# Side-chain replacements in a minibinder against a NifX-family protein

The target is a predicted Fe-Mo cluster-binding protein of the NifX family, from Pseudomonadota.

Target sequence: MKVGSLKIGVSSQNFRTVTGHAGKGRRFMVYETYDGSEIQELERLDLPKEMALHEWNGQGEHPLFELDYLITGGCGEGFVRKMGSRGVMVRATAETDPVTAVKALLSNTLPPAAPHEHDHEHHDGHDHH

Starting binder sequence: MKEVFRVIAELAELGKLLQMMAALKRLVKKNPALANQRVVVGGEDLTVREFLFKYDGLLSSPEGRERVRETRQEMVDYLRSQ

A model of the two together, with the target as the first chain:
């Protein structure tokens, strides 16, 4: 592996598009690239429920902490801080195509997330977050 | 390890800031003592750990990116001195 190669995760509940709610999310695609000219999908993560970072007990290793960057449709500030403390930079974006998002990250053209994309989605009266 | 520092310095020189930061983070993971070394960038005396956290976060905004670009030579100087 070339020095400077990047491992970039994309939160994706359907394994097709960039989705939000990364802190509660369990599904991620993982890409490897050096500069975005060639992008290889390394694996897909489908974490057990207790391994979503929102639910995670904080002990031991976590697959998301092996990433350099994580692209998501949206997440909370607490998720960003937890990932950042482990060396993973999180980027929120309105881009929905995973490979396009990876290229945009590297070319510094990643569009910002939509303002109403919120990590916190409430159903009628339930809030246990 | 001197070879990896030279490559990381080259990444910084070429403006490949994401790659520079990722490579330095991996190097620190393999050599934990590096995290406690000090570097002076942007008028601040930081440990390498503090530098990585702060400057990686700065790359997410246009203003922060320009600040990192302005300190690039200080980072190159540190890396080449290793």
């Amino acid at each position: 592996m070339k020095v400077g190669s990047l491992k970039i995760g994309v939160s994706s509940q359907n394994f097709r598009t960039v989705t939000g709610h990364a802190g509660k999310g369990r599904r991620f695609m993982v890409y490897e690239t050096y500069d975005g000219s060639e992008i290889q999908e390394l694996e897909r993560l489908d974490l057990p429920k207790e391994m979503a970072l929102h639910e995670w007990n904080g002990q031991g290793e976590h697959p998301l902490f092996e990433l350099d960057y994580l692209i998501t449709g949206g997440c909370g500030e607490g998720f960003v801080r937890k990932m950042g403390s482990r060396g993973v930079m999180v980027r929120a974006t309105a881009e929905t195509d995973p490979v396009t998002a990876v290229k945009a990250l590297l070319s510094n053209t990643l569009p910002p997330a939509a303002p109403h994309e919120h990590d916190h989605e409430h159903h009628d009266g339930h809030d246990h977050h | 390890m001197k070879e990896v520092f030279r490559v990381i310095a080259e990444l910084a020189e070429l403006g490949k800031l994401l790659q520079m930061m990722a490579a330095l983070k991996r190097l620190v993971k393999k050599n934990p003592a590096l995290a406690n070394q000090r570097v002076v960038v942007g008028g601040e005396d930081l440990t390498v750990r503090e530098f990585l956290f702060k400057y990686d976060g700065l790359l997410s905004s246009p203003e922060g990116r320009e600040r990192v670009r302005e300190t690039r030579q200080e980072m190159v100087d540190y890396l080449r001195s290793q």

All structures and binding outcomes here are computed predictions, and none comes from an experiment.

## Variant 1: I8V

I8, in the binder's first helix, only grazes target V3. With valine in its place, the modelled interaction gets weaker. V8 makes no lasting contact with the target, so the shorter side chain probably falls just out of reach. The starting design remains the baseline.

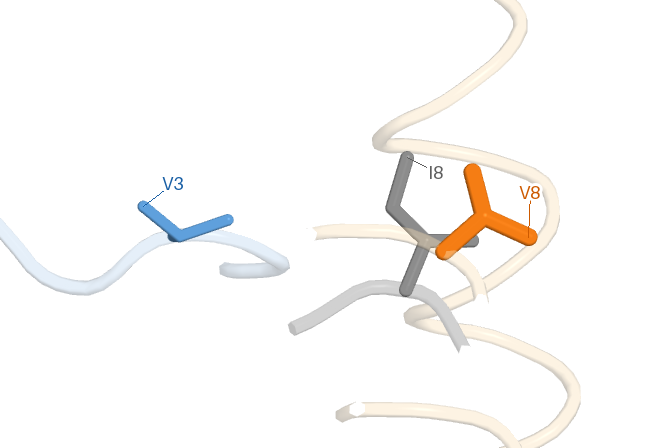
I8V beside target V3, with the old side chain in gray, the new one in orange and the target in blue. Throughout, dashed lines are the polar contacts of just the one model drawn; some don't hold up in repeat predictions, and the text doesn't count them.

## Variant 2: D56K

Binder D56, in helix 4, rests against target M89. Reversing its charge with lysine has a large negative predicted effect, and the baseline stays. The variant cannot be placed reliably on the target, so there are no contacts to interpret. A long, charged side chain may be hard to accommodate here.

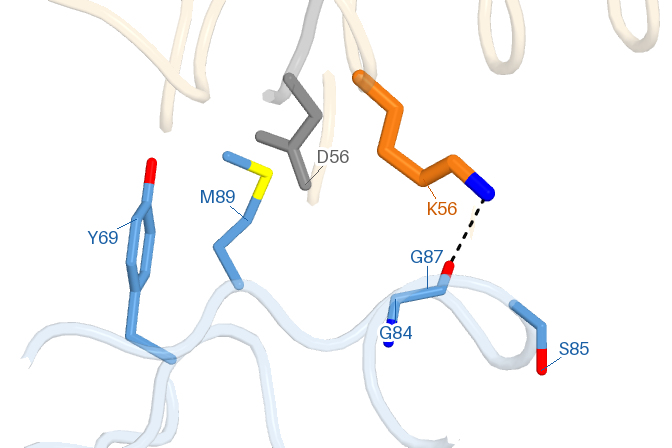
D56K with target Y69, G84, S85, G87 and M89.

## Variant 3: D56N

The same aspartate, next to target M89, becomes asparagine. The modelled interaction gets much stronger, and D56N enters the baseline.

N56 forms a hydrogen bond to the backbone of target G87. Binder K25 gains a hydrogen bond to the backbone of target L67 and a salt bridge with target D68, while binder F53 settles against target S85. Asparagine keeps aspartate's size but is neutral and can donate hydrogen bonds, which likely suits a patch of exposed backbone and nonpolar side chains.

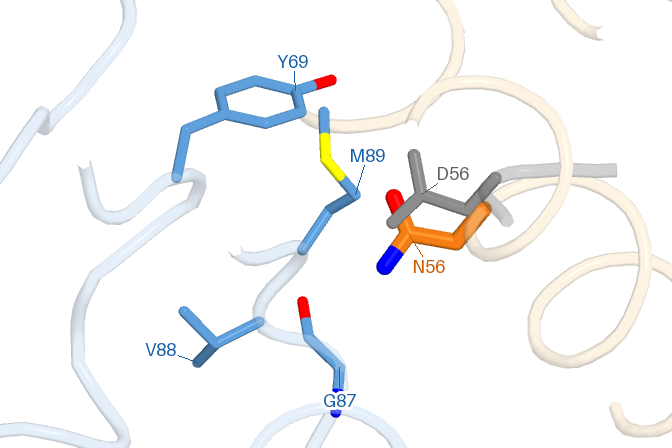
D56N with target Y69, G87, V88 and M89.

## Variant 4: M21F

M21, in binder helix 2, brushes target Y69 and is replaced by phenylalanine. The predicted effect is positive, so M21F is carried forward. F21 still has only marginal contact with Y69, but binder N56 now hydrogen-bonds to that tyrosine. The stiffer ring may help indirectly by positioning its neighbours.

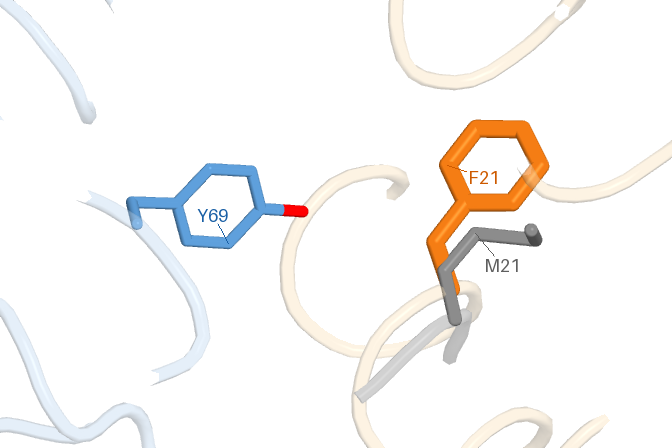
M21F beside target Y69.

## Variant 5: R65P

Proline replaces R65, which lies against target N108 from binder helix 5. The modelled interaction weakens, and arginine stays. P65 still meets N108, and binder L59 gains a backbone hydrogen bond to target R91, so the contacts do not explain the loss. Proline lacks a backbone NH and may disturb the helix.

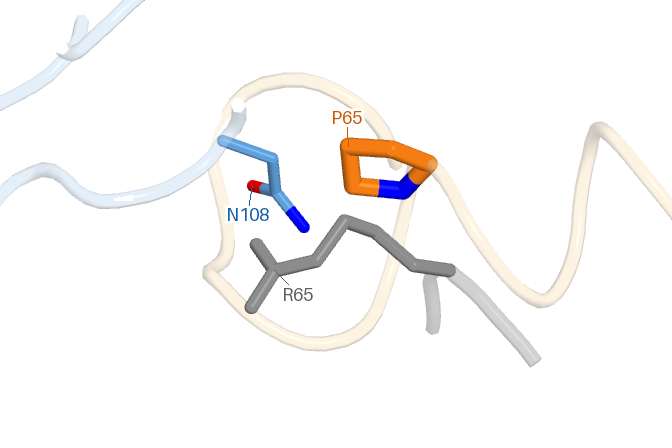
R65P beside target N108.

## Variant 6: F53V

In the baseline, F53 of binder helix 4 leans on target G84. Trimming it to valine makes the modelled interaction stronger, and the replacement is kept. V53 only skims target G84 and S85. Since the gain comes with lighter contact, the smaller side chain may let helix 4 sit more comfortably against the target.

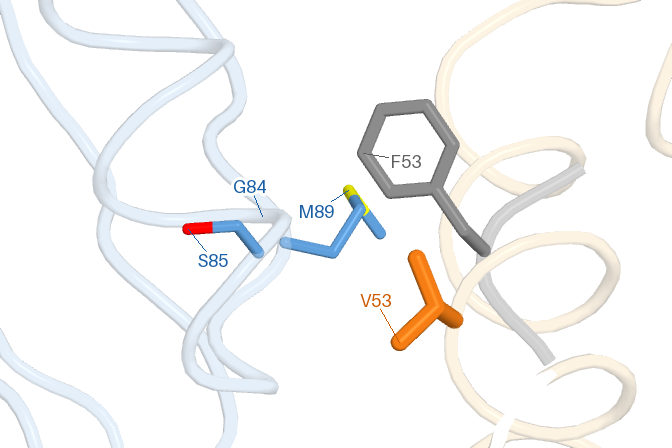
F53V with target G84, S85 and M89.

## Variant 7: S60V

S60, in binder helix 4, contacts target M89. For valine at this position the predicted effect is negative, leaving the baseline as it is. V60 lies against target R91 instead, and binder N56 picks up contact with M89. A branched, nonpolar group may be a poorer neighbour for the arginine than a small hydroxyl.

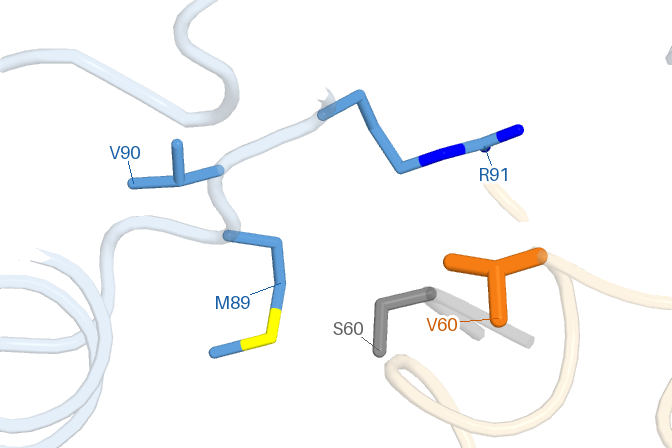
S60V with target M89, V90 and R91.

## Variant 8: A22R

Binder A22, in helix 2, sits against target D68 and is changed to arginine. The modelled interaction becomes far weaker, and alanine is retained. No dependable bound arrangement emerges. Although arginine could in principle pair with D68, the likely problem is space, as a site that fits a methyl group may have no room for it.

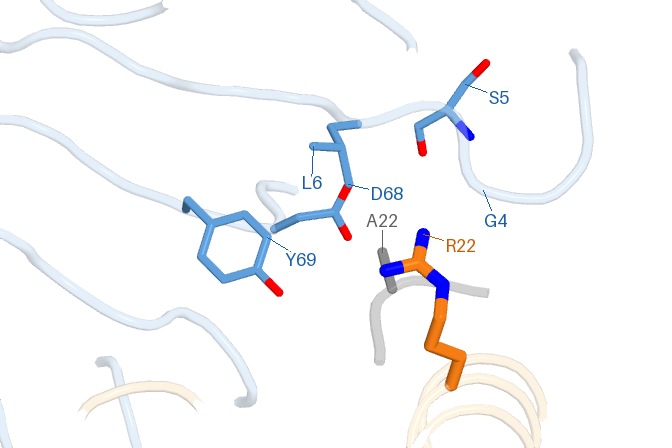
A22R laid onto the baseline's pose, with target G4, S5, L6, D68 and Y69.

## Variant 9: N56Y

Binder N56 now both touches and hydrogen-bonds to target Y69. Replacing it with tyrosine has a strongly negative predicted effect, so N56 stays.

Y56 hydrogen-bonds to the backbone of target D68 and spreads over target Y69, G87, V88 and M89, while binder L59 also meets M89. The hydrogen bond to Y69 is gone, however, and the ring may crowd helix 4. Together with aspartate and lysine, this suggests that position 56 needs to be both compact and uncharged.

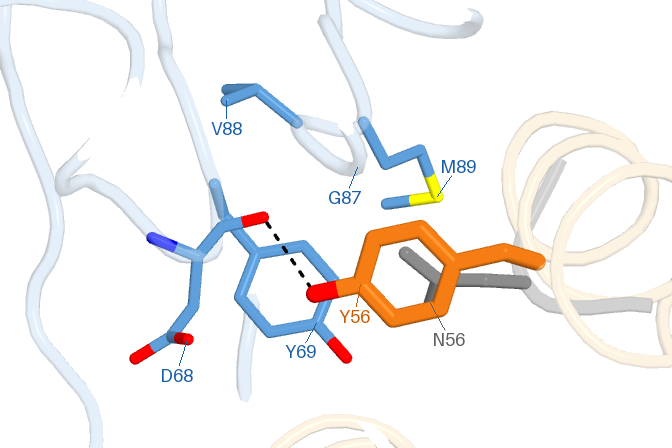
N56Y with target D68, Y69, G87, V88 and M89.

## Variant 10: L18P

L18, in binder helix 2, makes a backbone hydrogen bond to target Y69 and nestles against target Y69, L105 and L106. With proline here, the predicted effect is about neutral, and the baseline keeps leucine.

P18 contacts target L6 and Y69, without the hydrogen bond. Binder N56 trades its interactions with Y69 for contact with target M89, which binder S60 leaves, and binder K16 meets target Y34. The gains may offset the losses, and proline is often tolerated near the start of a helix.

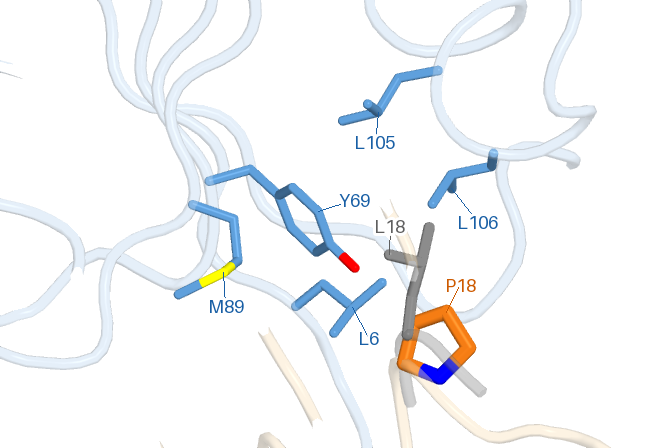
L18P with target L6, Y69, M89, L105 and L106.

## Variant 11: Q19F

Phenylalanine replaces Q19 of binder helix 2, which lies on target G4 and L6 and hydrogen-bonds to the backbone of target Y34. The modelled interaction gets much weaker, and the variant is set aside.

F19 reaches target G4, S5, L6, T33, Y34, D35 and L106, but its ring cannot make the hydrogen bond. Binder L11, K29 and S60 also lose their respective target partners Y34, E66 and M89. The added bulk probably shifts the binder.

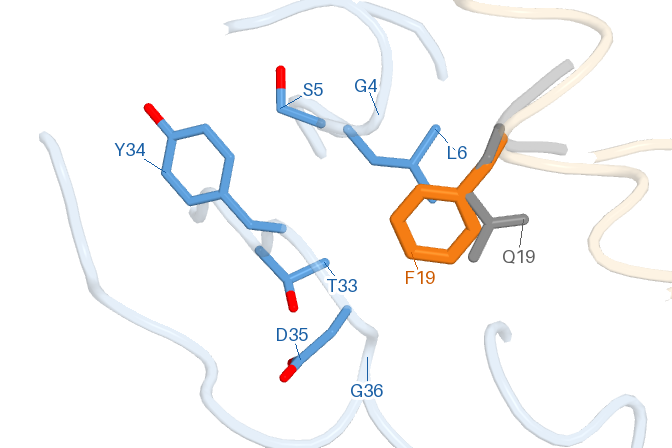
Q19F with target G4 to L6 and T33 to G36.

## Variant 12: Q19I

The same glutamine, with its bond to the target Y34 backbone, becomes isoleucine. The predicted effect is large and negative, and Q19 remains.

I19 touches target G4, L6 and D35. Binder A23 gains contact with target V3, and binder R65 bonds to the backbone of target N108. Meanwhile binder L11, L18 and S60 lose target Y34, L106 and M89, respectively. Both nonpolar replacements remove the amide's hydrogen bond, making that a likely shared cause.

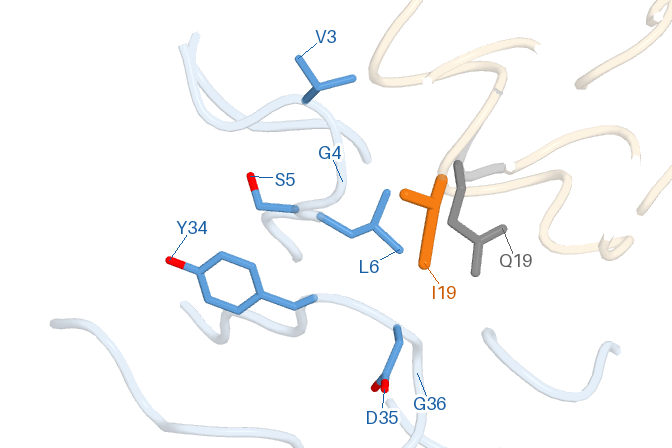
Q19I with target V3 to L6 and Y34 to G36.

## Variant 13: L59K

L59, in binder helix 4, has only glancing contact with target M89 and R91. Lysine here weakens the modelled interaction greatly and is not kept. K59 finds no stable target partner. Binder L18 gains target L6, but binder N56 loses its hold on target Y69, and binder S60 leaves M89. Leucine may support the seating of helix 4 in a way that a charged side chain cannot.

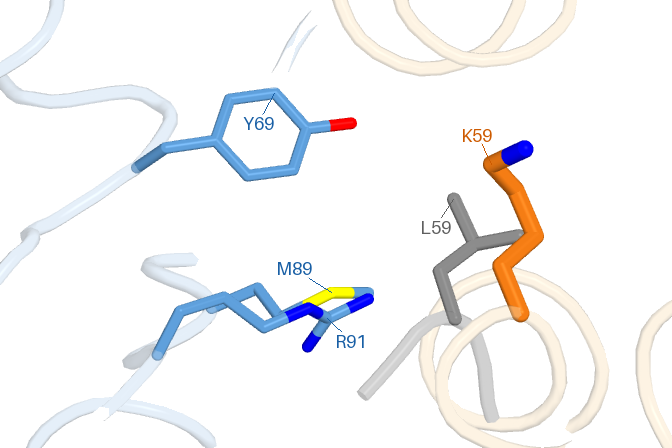
L59K with target Y69, M89 and R91.

## Variant 14: K16L

K16 lies in the binder loop before helix 2, just within reach of target Y34 and D35. Changing it to leucine gives a strongly negative predicted effect, and the baseline is unchanged.

L16 rests on Y34, and binder R65 is no longer near the like charge of target R91. However, binder N56 and S60 lose their packing against target Y69 and M89, respectively. Lysine may suit the acidic surroundings of D35, or leucine may tilt the binder.

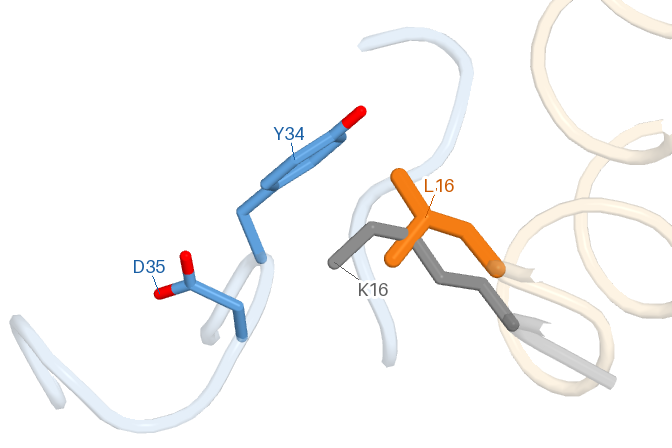
K16L with target Y34 and D35.

## Variant 15: L59V

Binder L59, at the fringe of target M89 and R91, is shortened to valine. The modelled interaction is far weaker, so leucine stays. V59 sits against M89, while binder R65 loses its hydrogen bond to target N108. Taken with L59K, this suggests that leucine's shape matters as well as its nonpolar character. Valine is also less favorable in helices.

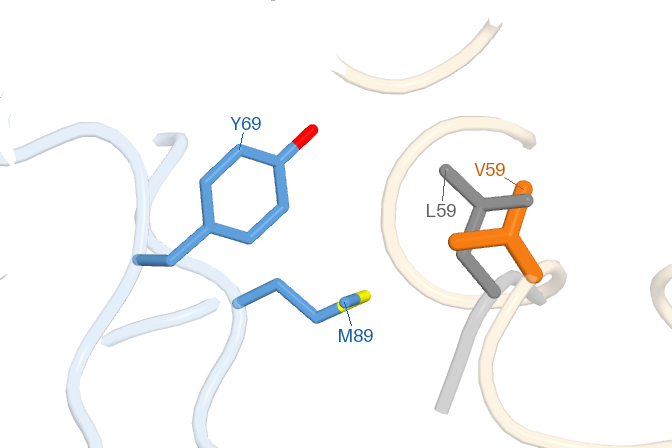
L59V with target Y69 and M89.

## Variant 16: L17F

L17, in binder helix 2, makes faint contact with target Y69 and is replaced by phenylalanine. The predicted effect is positive, and L17F joins the baseline. F17 touches Y69 just as lightly, so the contacts leave the gain unexplained. Better packing within the binder is one possibility.

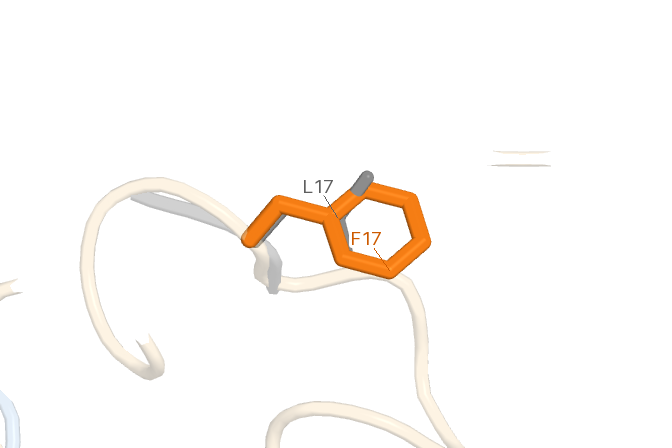
L17F, with no target residue near enough to be drawn.

## The resulting design

The best design overall is L17F+M21F+F53V+D56N. Its modelled interaction is much stronger than that of the start, and its interface is predicted with confidence.

Final binder sequence: MKEVFRVIAELAELGKFLQMFAALKRLVKKNPALANQRVVVGGEDLTVREFLVKYNGLLSSPEGRERVRETRQEMVDYLRSQ

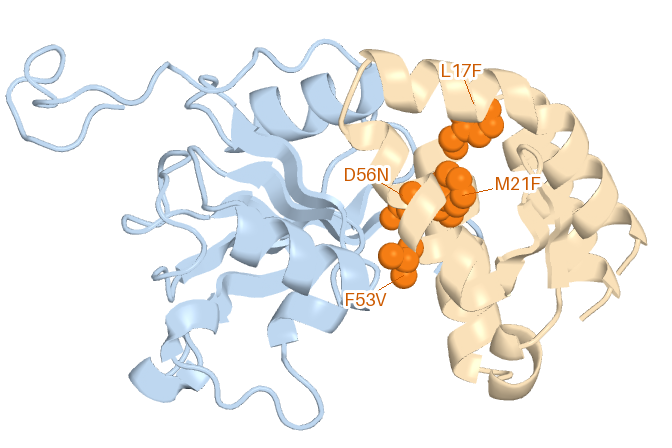
The whole complex, with the target in pale blue, the binder in pale orange and the side chains of L17F+M21F+F53V+D56N as orange spheres.

## What the predictions favor against this target

Binder helix 2 carries much of the modelled interface. L18 covers target Y69, L105 and L106, although proline does about as well there. The predictions favor glutamine at 19, bonded to the target Y34 backbone, and a small residue at 22 beside target D68. Positive side chains match the target's acidic patch, with binder K25 and R26 pairing with D68 and binder K29 with E66. From helix 1, nonpolar V7 and L11 cover target V3 and Y34.

On binder helix 4, the clearest preference is for compact, neutral asparagine at 56, which hydrogen-bonds to target Y69. Valine at 53, leucine at 59 and serine at 60 are favored around it, as is arginine at 65 against target N108. Binder positions with little direct contact matter too: the predictions prefer isoleucine at 8, lysine at 16 and phenylalanine at 17 and 21.

The predictions argue against charge or bulk at 56, nonpolar replacements at 16 and 19, arginine at 22, lysine or valine at 59, and proline at 65. Broader contact alone is a poor guide, since aromatic rings at 19 and 56 touch more of the target yet give much weaker predicted binding.